User: The target is a DUF7053 domain-containing protein from Mycenaceae: MYVMSFFFRDHHVLYVKRVNAPLQDVLKLLRDPHAFMGLSPLIISVSTDPADSTKHTVVDELILPFGYRTKITYHARITLHDDGMLASSQAGAGTNTVSRYCASAISENETEVVEHVTVNSFFLLLPFIKGVIAKAHLETLDRLAAKLEGPRIDVLSVVVSEQLQTK

The starting design is a 76-residue minibinder: MTPEERREMAERIFEVGEEILSLQREAGVIDPDQKAELREAVEEAVEEGDDAALEELYARLRKLLGALRFGYRKAQ

Structure prediction before any mutation:
């Protein structure tokens, strides 16, 4: 029994993102599983169980050591809370991940999103898993912010284009 | 497993583990404590006579080694 504790290790990490958007806009996205999972750089597809809306089958694309790409399919459970959501997944090779997202208002148009991640994984996989999670989850939060902060006209691109056209 | 069979399993585990660590080092994905952790896990399972733990560890190592070898060959 306690040999199993040496095989598997816990990893805990906190991610924080400040988003220039009202709290309710952030919560609407966090509490919409398909919209939120669509922000992932890894997720290729999500299918929700018609019998249980908290259960999802997820297909990720991973880049393995040495750059080889592969697809993994796993199950995720997502439950919604007033201040965010909780996502848990059972990725293959015995890796289990739990992410709790909590959003709170900093001001009328500024929101802080905090993600608490717990990973339990086979210890020889953990260095790889840590890297994948850090990159994917930070990018997901960056994309959340980008989606909610709205479009901006690229003033530099317009200026360059006009210069080329006038001559 | 007999004591001799268990010792042979431990030797196979260490051989697979060393190749895994070598490939992970080459890929830049390494934790310096992993070799000691592997040794502790194997020694404890052998001391306890936990044949199920040894079989599970070996199976996981072989699966990981297979994935690393495949990636390494594709990178060449």
């Amino acid at each position: 029994m306690y040999v199993m504790s040496f095989f598997f290790r816990d990893h805990h990490v906190l991610y924080v993102k400040r988003v220039n958007a009202p709290l309710q806009d952030v919560l609407k996205l966090l509490r919409d599983p398909h919209a939120f999972m669509g922000l992932s750089p890894l997720i290729i597809s999500v299918s929700t169980d018609p019998a249980d809306s908290t259960k999802h089958t997820v297909v990720d694309e991973l880049i393995l050591p040495f750059g080889y790409r592969t697809k993994i399919t796993y199950h995720a459970r997502i439950t919604l809370h007033d201040d965010g959501m909780l996502a848990s997944s059972q990725a293959g090779a015995g890796t289990n991940t739990v992410s709790r997202y909590c959003a709170s208002a900093i001001s009328e148009n500024e929101t802080e999103v905090v993600e608490h991640v717990t990973v339990n994984s086979f210890f020889l996989l953990l260095p790889f898993i840590k890297g994948v999670i850090a990159k994917a989850h930070l990018e997901t939060l960056d994309r959340l912010a980008a989606k909610l902060e709205g479009p901006r006209i690229d003033v530099l691109s317009v200026v360059v284009s006009e210069q080329l056209q006038t001559k | 497993m007999t004591p001799e069979e268990r010792r042979e399993m431990a030797e196979r585990i260490f051989e697979v583990g060393e190749e895994i660590l070598s490939l992970q080092r080459e890929a830049g994905v390494i934790d310096p404590d992993q070799k000691a952790e592997l040794r502790e896990a194997v020694e404890e399972a052998v001391e306890e006579g936990d044949d199920a733990a040894l079989e599970e560890l070996y199976a996981r190592l072989r699966k990981l080694l297979g994935a690393l070898r495949f990636g390494y060959r594709k990178a060449q």

How does it sit?

Reply: Its three helices meet a largely hydrophobic surface. Binder helix 1 lies against target F66 and L124, helix 2 against F123, and helix 3 along F7, F8, F122 and Y68. Binder Q24 and Q34 hydrogen-bond to the target backbone, and E37 forms a salt bridge with target R9. All structures and outcomes here are model predictions, so experiments might disagree.

User: Binder L57, in helix 3, packs against target F7 and F122. Any binding benefit from L57→F?

Reply: None; it's a large predicted liability. The ring also reaches target F123, but binder R60 loses F122. The extra bulk may crowd its neighbours.

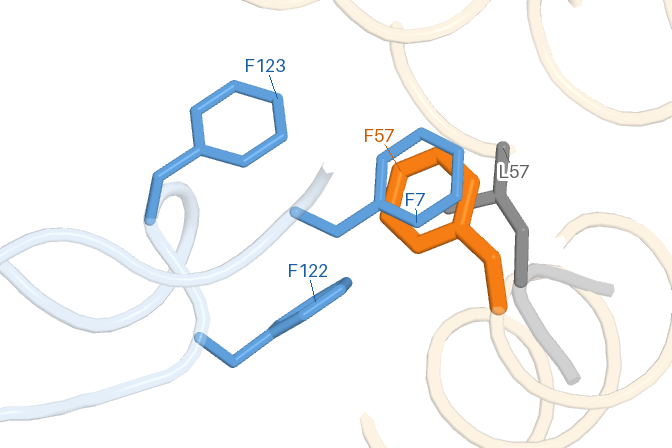
L57→F beside target F7, F122 and F123, with the old side chain gray, the new one orange and target residues blue. Only one of the repeated predictions is pictured each time, with dashes for its possible hydrogen bonds; the text follows the consensus of the predictions, so the two can differ.

User: Binder E26 touches target F66, E56 touches M4, and R60 meets F8, F122 and the A93 backbone. Say whether E26→P/E56→L/R60→V raises binding.

Reply: It doesn't; predicted binding drops sharply, and no reliable pose emerges. Proline could disrupt helix 1, though the changes can't be judged separately.

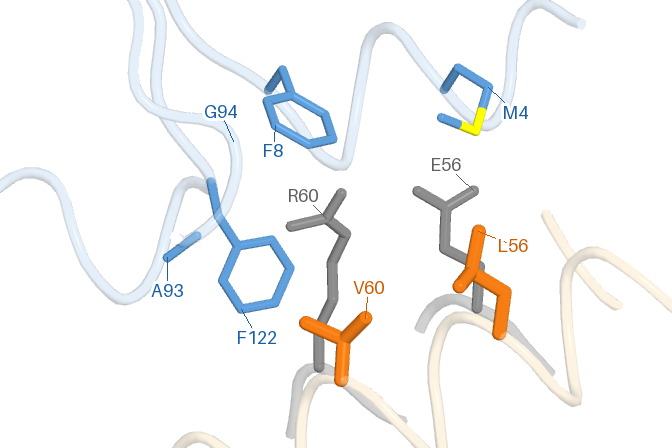
R60→V and E56→L, overlaid on the earlier pose, near target M4, F8 and F122.

User: Binder A53, in helix 3, rests on target F7. Can A53→E out-bind the incumbent, our best design so far?

Reply: No, it ties in the predictions. The glutamate meets target M1 as the binder shifts. Helix 1 gains contacts with target F122 and L125 but loosens from P65 and F66, perhaps an even trade.

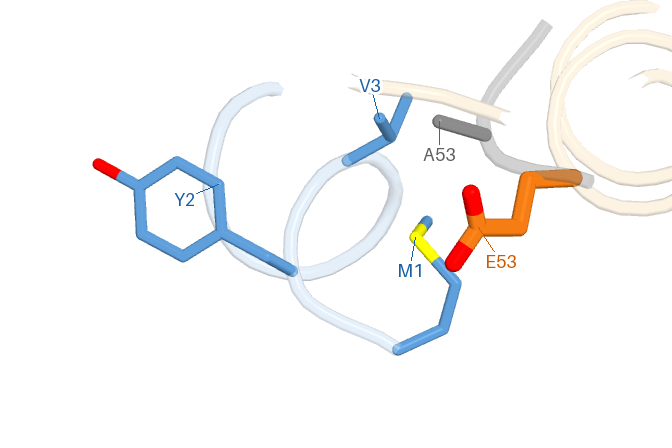
A53→E near target M1, Y2 and V3, with the old binder overlaid on the new pose.

User: Binder L61, also in helix 3, touches target F122. Does L61→T show enhanced affinity?

Reply: Yes, predicted affinity is enhanced, making this the incumbent. Threonine keeps that contact, while binder L64 gains target F122 and Q24 gains P127 and F128. A smaller side chain may let the helices settle closer.

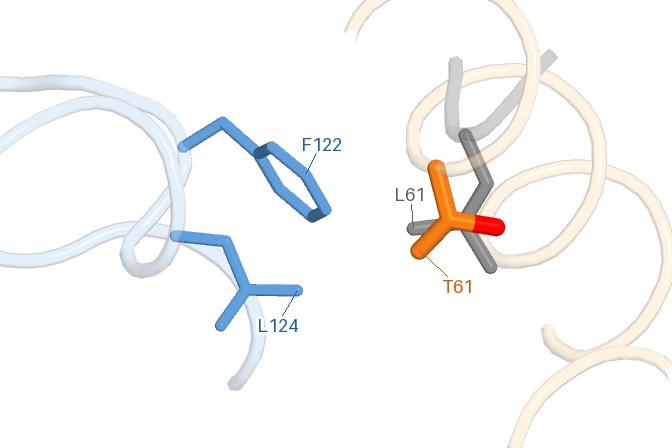
L61→T beside target F122 and L124.

User: Binder E44, in helix 2, lies against target F6. Would you expect E44→Q to destabilise the complex?

Reply: No, stability likely stays the same. Glutamine makes no lasting contact, suggesting this one contributes little.

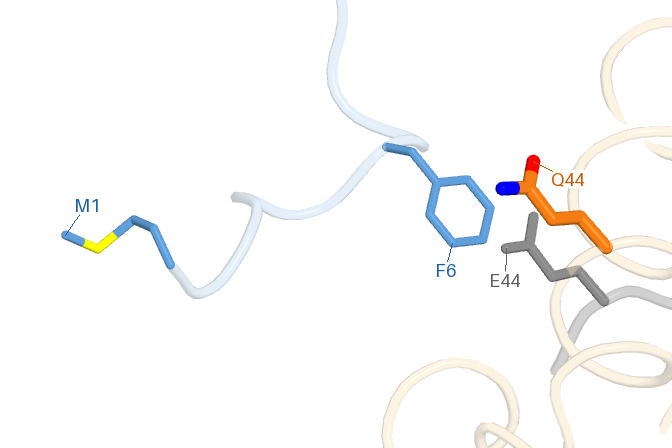
E44→Q near target M1 and F6.

User: Binder R60 leans on target F8 and F122. Any benefit from R60→K?

Reply: No predicted benefit, no harm. Lysine reaches the same rings, so the hydrocarbon stem probably matters more than the particular charged tip.

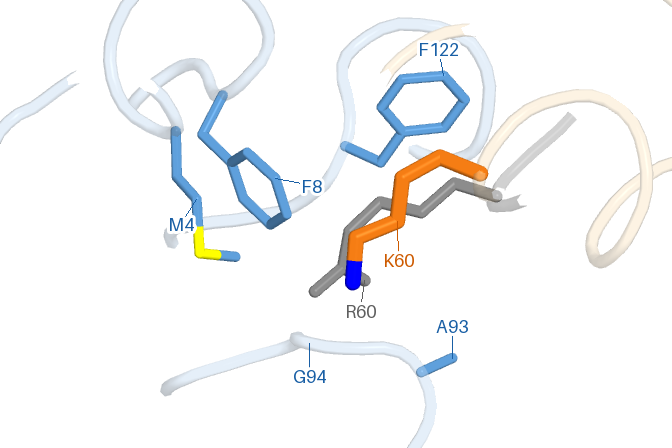
R60→K with target F8, A93 and F122.

User: Binder loop residue V29 touches target P127 and F128, A41 touches F7, and L57 touches F7 and F122. Say whether V29→S/A41→L/L57→F raises binding.

Reply: It doesn't; predicted binding is far lower, with no dependable pose. L57→F is a suspect, given its showing alone, but isn't isolated here.

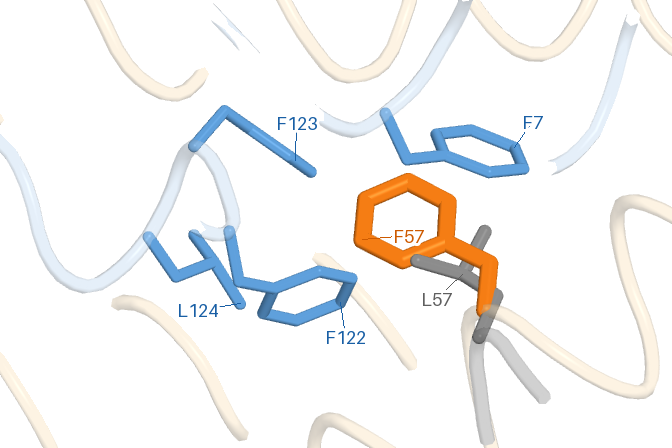
L57→F with target F7, F122, F123 and L124.

User: Binder Q24 bonds to the target L124 backbone and touches P127 and F128. Binder L64 meets target F122, L124 and L125, and L68 meets F128. Can Q24→V/L64→F/L68→I out-bind the incumbent?

Reply: No, it's predicted to fall far short. In a shifted pose, V24 meets target P65 and L125, F64 meets A93, F122 and L125, and I68 only grazes target L64. Valine's side chain can't hydrogen-bond, and binder L23 and A27 leave target F66; either loss could contribute.

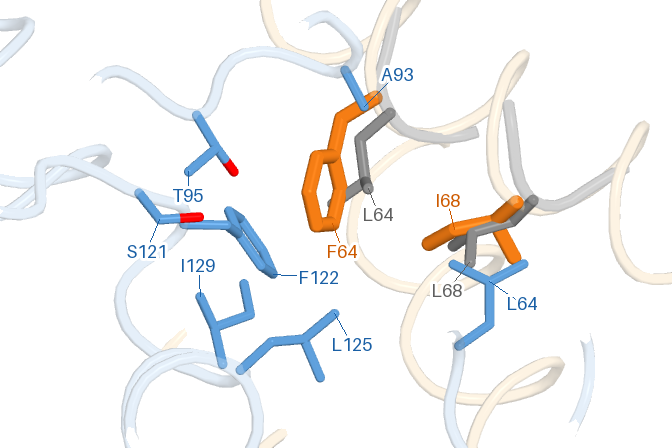
L64→F and L68→I near target L64, F122 and L125, with the old binder overlaid on the new pose.

User: Binder A52, in helix 3, has no consistent target contact. Does A52→S enhance affinity?

Reply: No, predicted affinity is comparable. Serine stays out of the interface too, presumably explaining the tie.

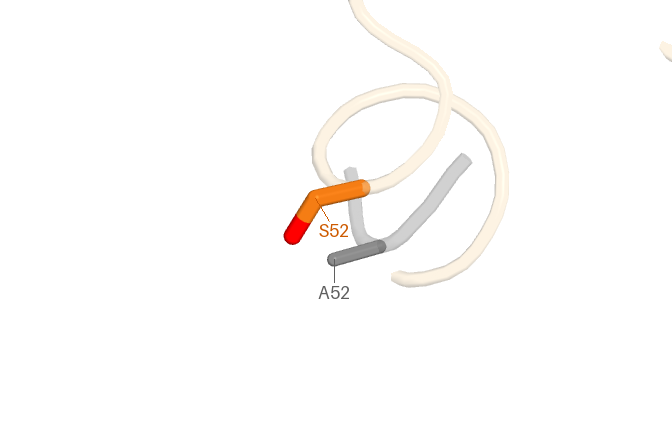
A52→S, with no target residue close enough to draw.

User: Binder Q24 holds the target L124 backbone, T61 touches F122, and Y72 touches F66. Would you expect Q24→K/T61→N/Y72→F to destabilise the complex?

Reply: Yes, likely severely. No convincing pose forms, so contacts can't explain it, although this is another poor mutant lacking Q24.

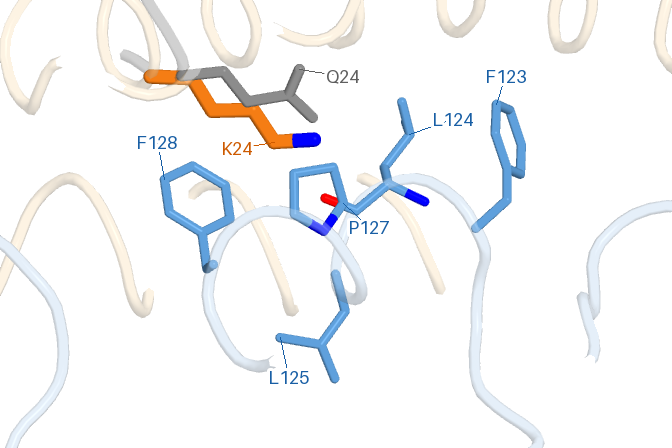
Q24→K, overlaid on the earlier pose, near target L124, P127 and F128.

User: Binder Q34 bonds to the target F123 backbone and touches L124 and P127. Binder A53 rests on target F7, and G71 brushes F66 and Y68. Any benefit from Q34→T/A53→E/G71→L?

Reply: None; it's a predicted liability. The binder shifts: T34 keeps only target L124, E53 skims M1 to V3, and L71 meets T70 and I72, bonding through its backbone to T70. Both glutamines' backbone bonds disappear, which may outweigh the gains.

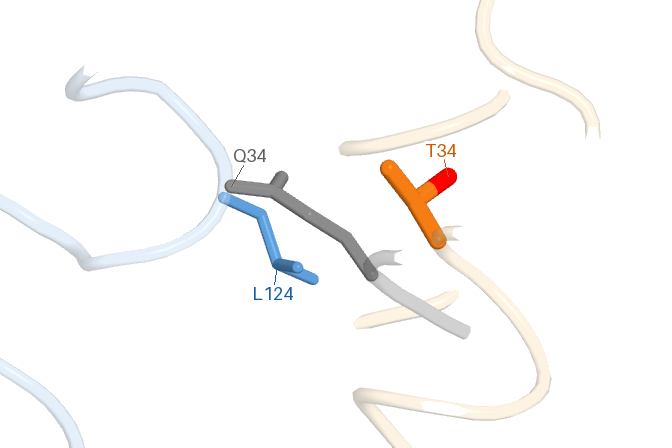
Q34→T beside target L124, with the old binder overlaid on the new pose.

User: Binder L23, in helix 1, packs against target F66. Say whether L23→D raises binding.

Reply: It doesn't; it lowers predicted binding. Aspartate hardly reaches target F66 or F128, and binder A27 and A75 also lose F66. A short, charged side chain probably makes poor cover for that ring.

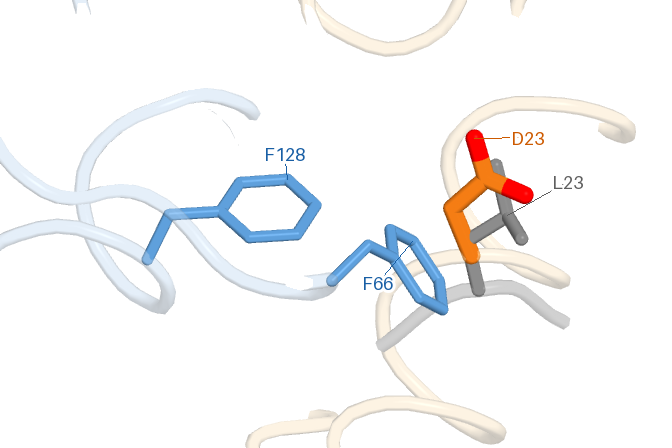
L23→D near target F66 and F128.

User: Binder E37 pairs with target R9 and touches F123, A41 meets F7, and L57 meets F7 and F122. Can E37→K/A41→G/L57→F out-bind the incumbent?

Reply: No, it's a predicted tie. K37 puts like charge beside target R9, G41 scarcely touches F7, and F57 adds F123. Binder D31 gains a salt bridge with target K130. That might compensate, or glycine might make room for the ring.

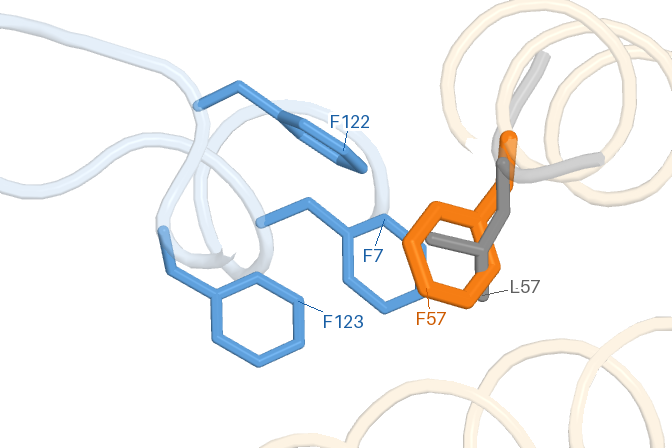
L57→F among target F7, F122 and F123.

User: Binder A41 touches target F7, R60 touches F8 and F122, and Y72 touches F66. Does A41→L/R60→L/Y72→K enhance affinity?

Reply: Yes, it's enhanced in the predictions, and this mutant becomes the incumbent, retaining T61. L41 adds target F123, L60 adds F7, and K72 keeps F66. The leucines plausibly fill out the phenylalanine cluster, though no change can take sole credit.

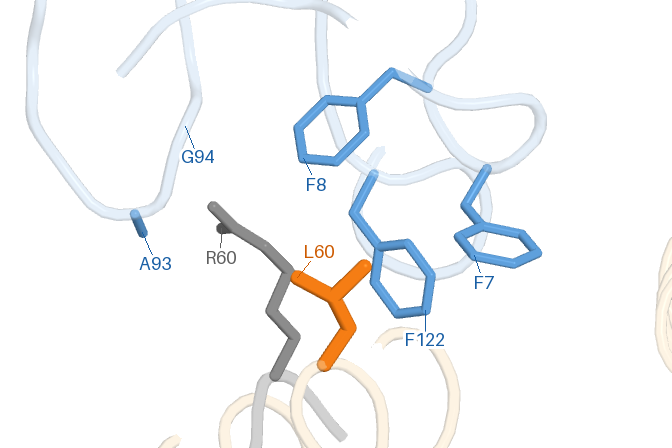
R60→L with target F7, F8 and F122.

User: Binder A53 now only brushes target F7. Would you expect A53→E to destabilise this complex?

Reply: Yes, it's likely destabilised. Glutamate meets target F6, while binder Q24 loses P127 and F128, and Q34 loses packing against F123. Since this change tied earlier, its cost seems to depend on the surrounding residues.

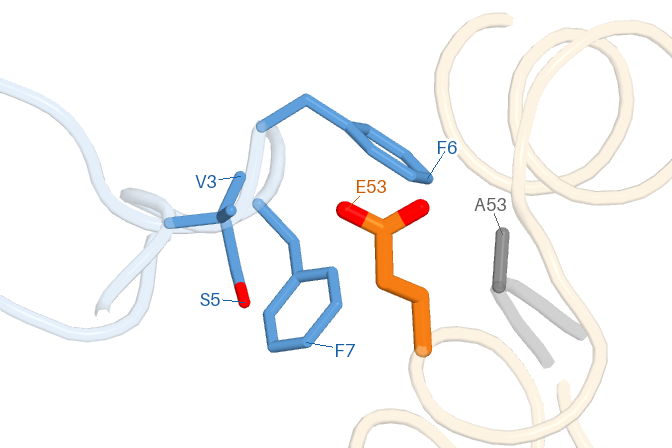
A53→E near target V3, S5, F6 and F7.

User: Binder V29 touches target P127 and F128, L41 touches F7 and F123, and G71 grazes P65 and Y68. Any benefit from V29→A/L41→D/G71→I?

Reply: No predicted gain or harm. A29 keeps its partners, D41 trades target F123 for a salt bridge with R9, and I71 packs against target L64, P65 and Y68. Gains and losses may cancel.

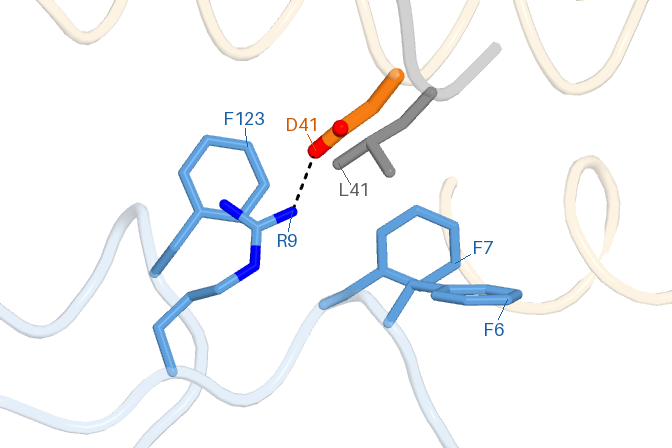
L41→D with target F6, F7, R9 and F123.

User: Which design comes out best, and what does this target want?

Reply: The best predicted binder carries A41→L/R60→L/L61→T/Y72→K: MTPEERREMAERIFEVGEEILSLQREAGVIDPDQKAELRELVEEAVEEGDDAALEELYALTRKLLGALRFGKRKAQ

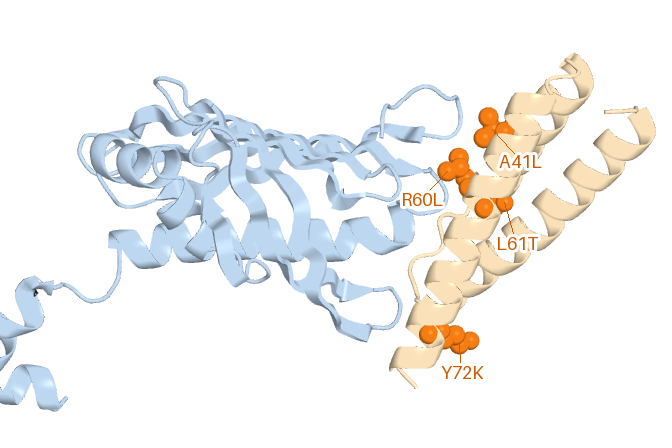
The final complex, target pale blue and binder pale orange, with side chains that differ from the start as orange spheres.

The predictions favor moderately sized hydrophobic side chains against the target's phenylalanines. Binder leucines 41, 57, 60 and 64 cover target F7, F8, F122 and F123, with the smaller threonine preferred at 61. Binder L23 covers target F66, and L68 meets P65 and F128.

They also favor keeping binder Q24 and Q34 for their bonds to the target backbone, though neither is changed alone. Binder 44 and 52 accept conservative changes, and E37's salt bridge can be lost in one combination without a net cost. Avoid aspartate at binder 23, glutamate at 53, phenylalanine at 57 without accompanying changes, and probably proline within helix 1.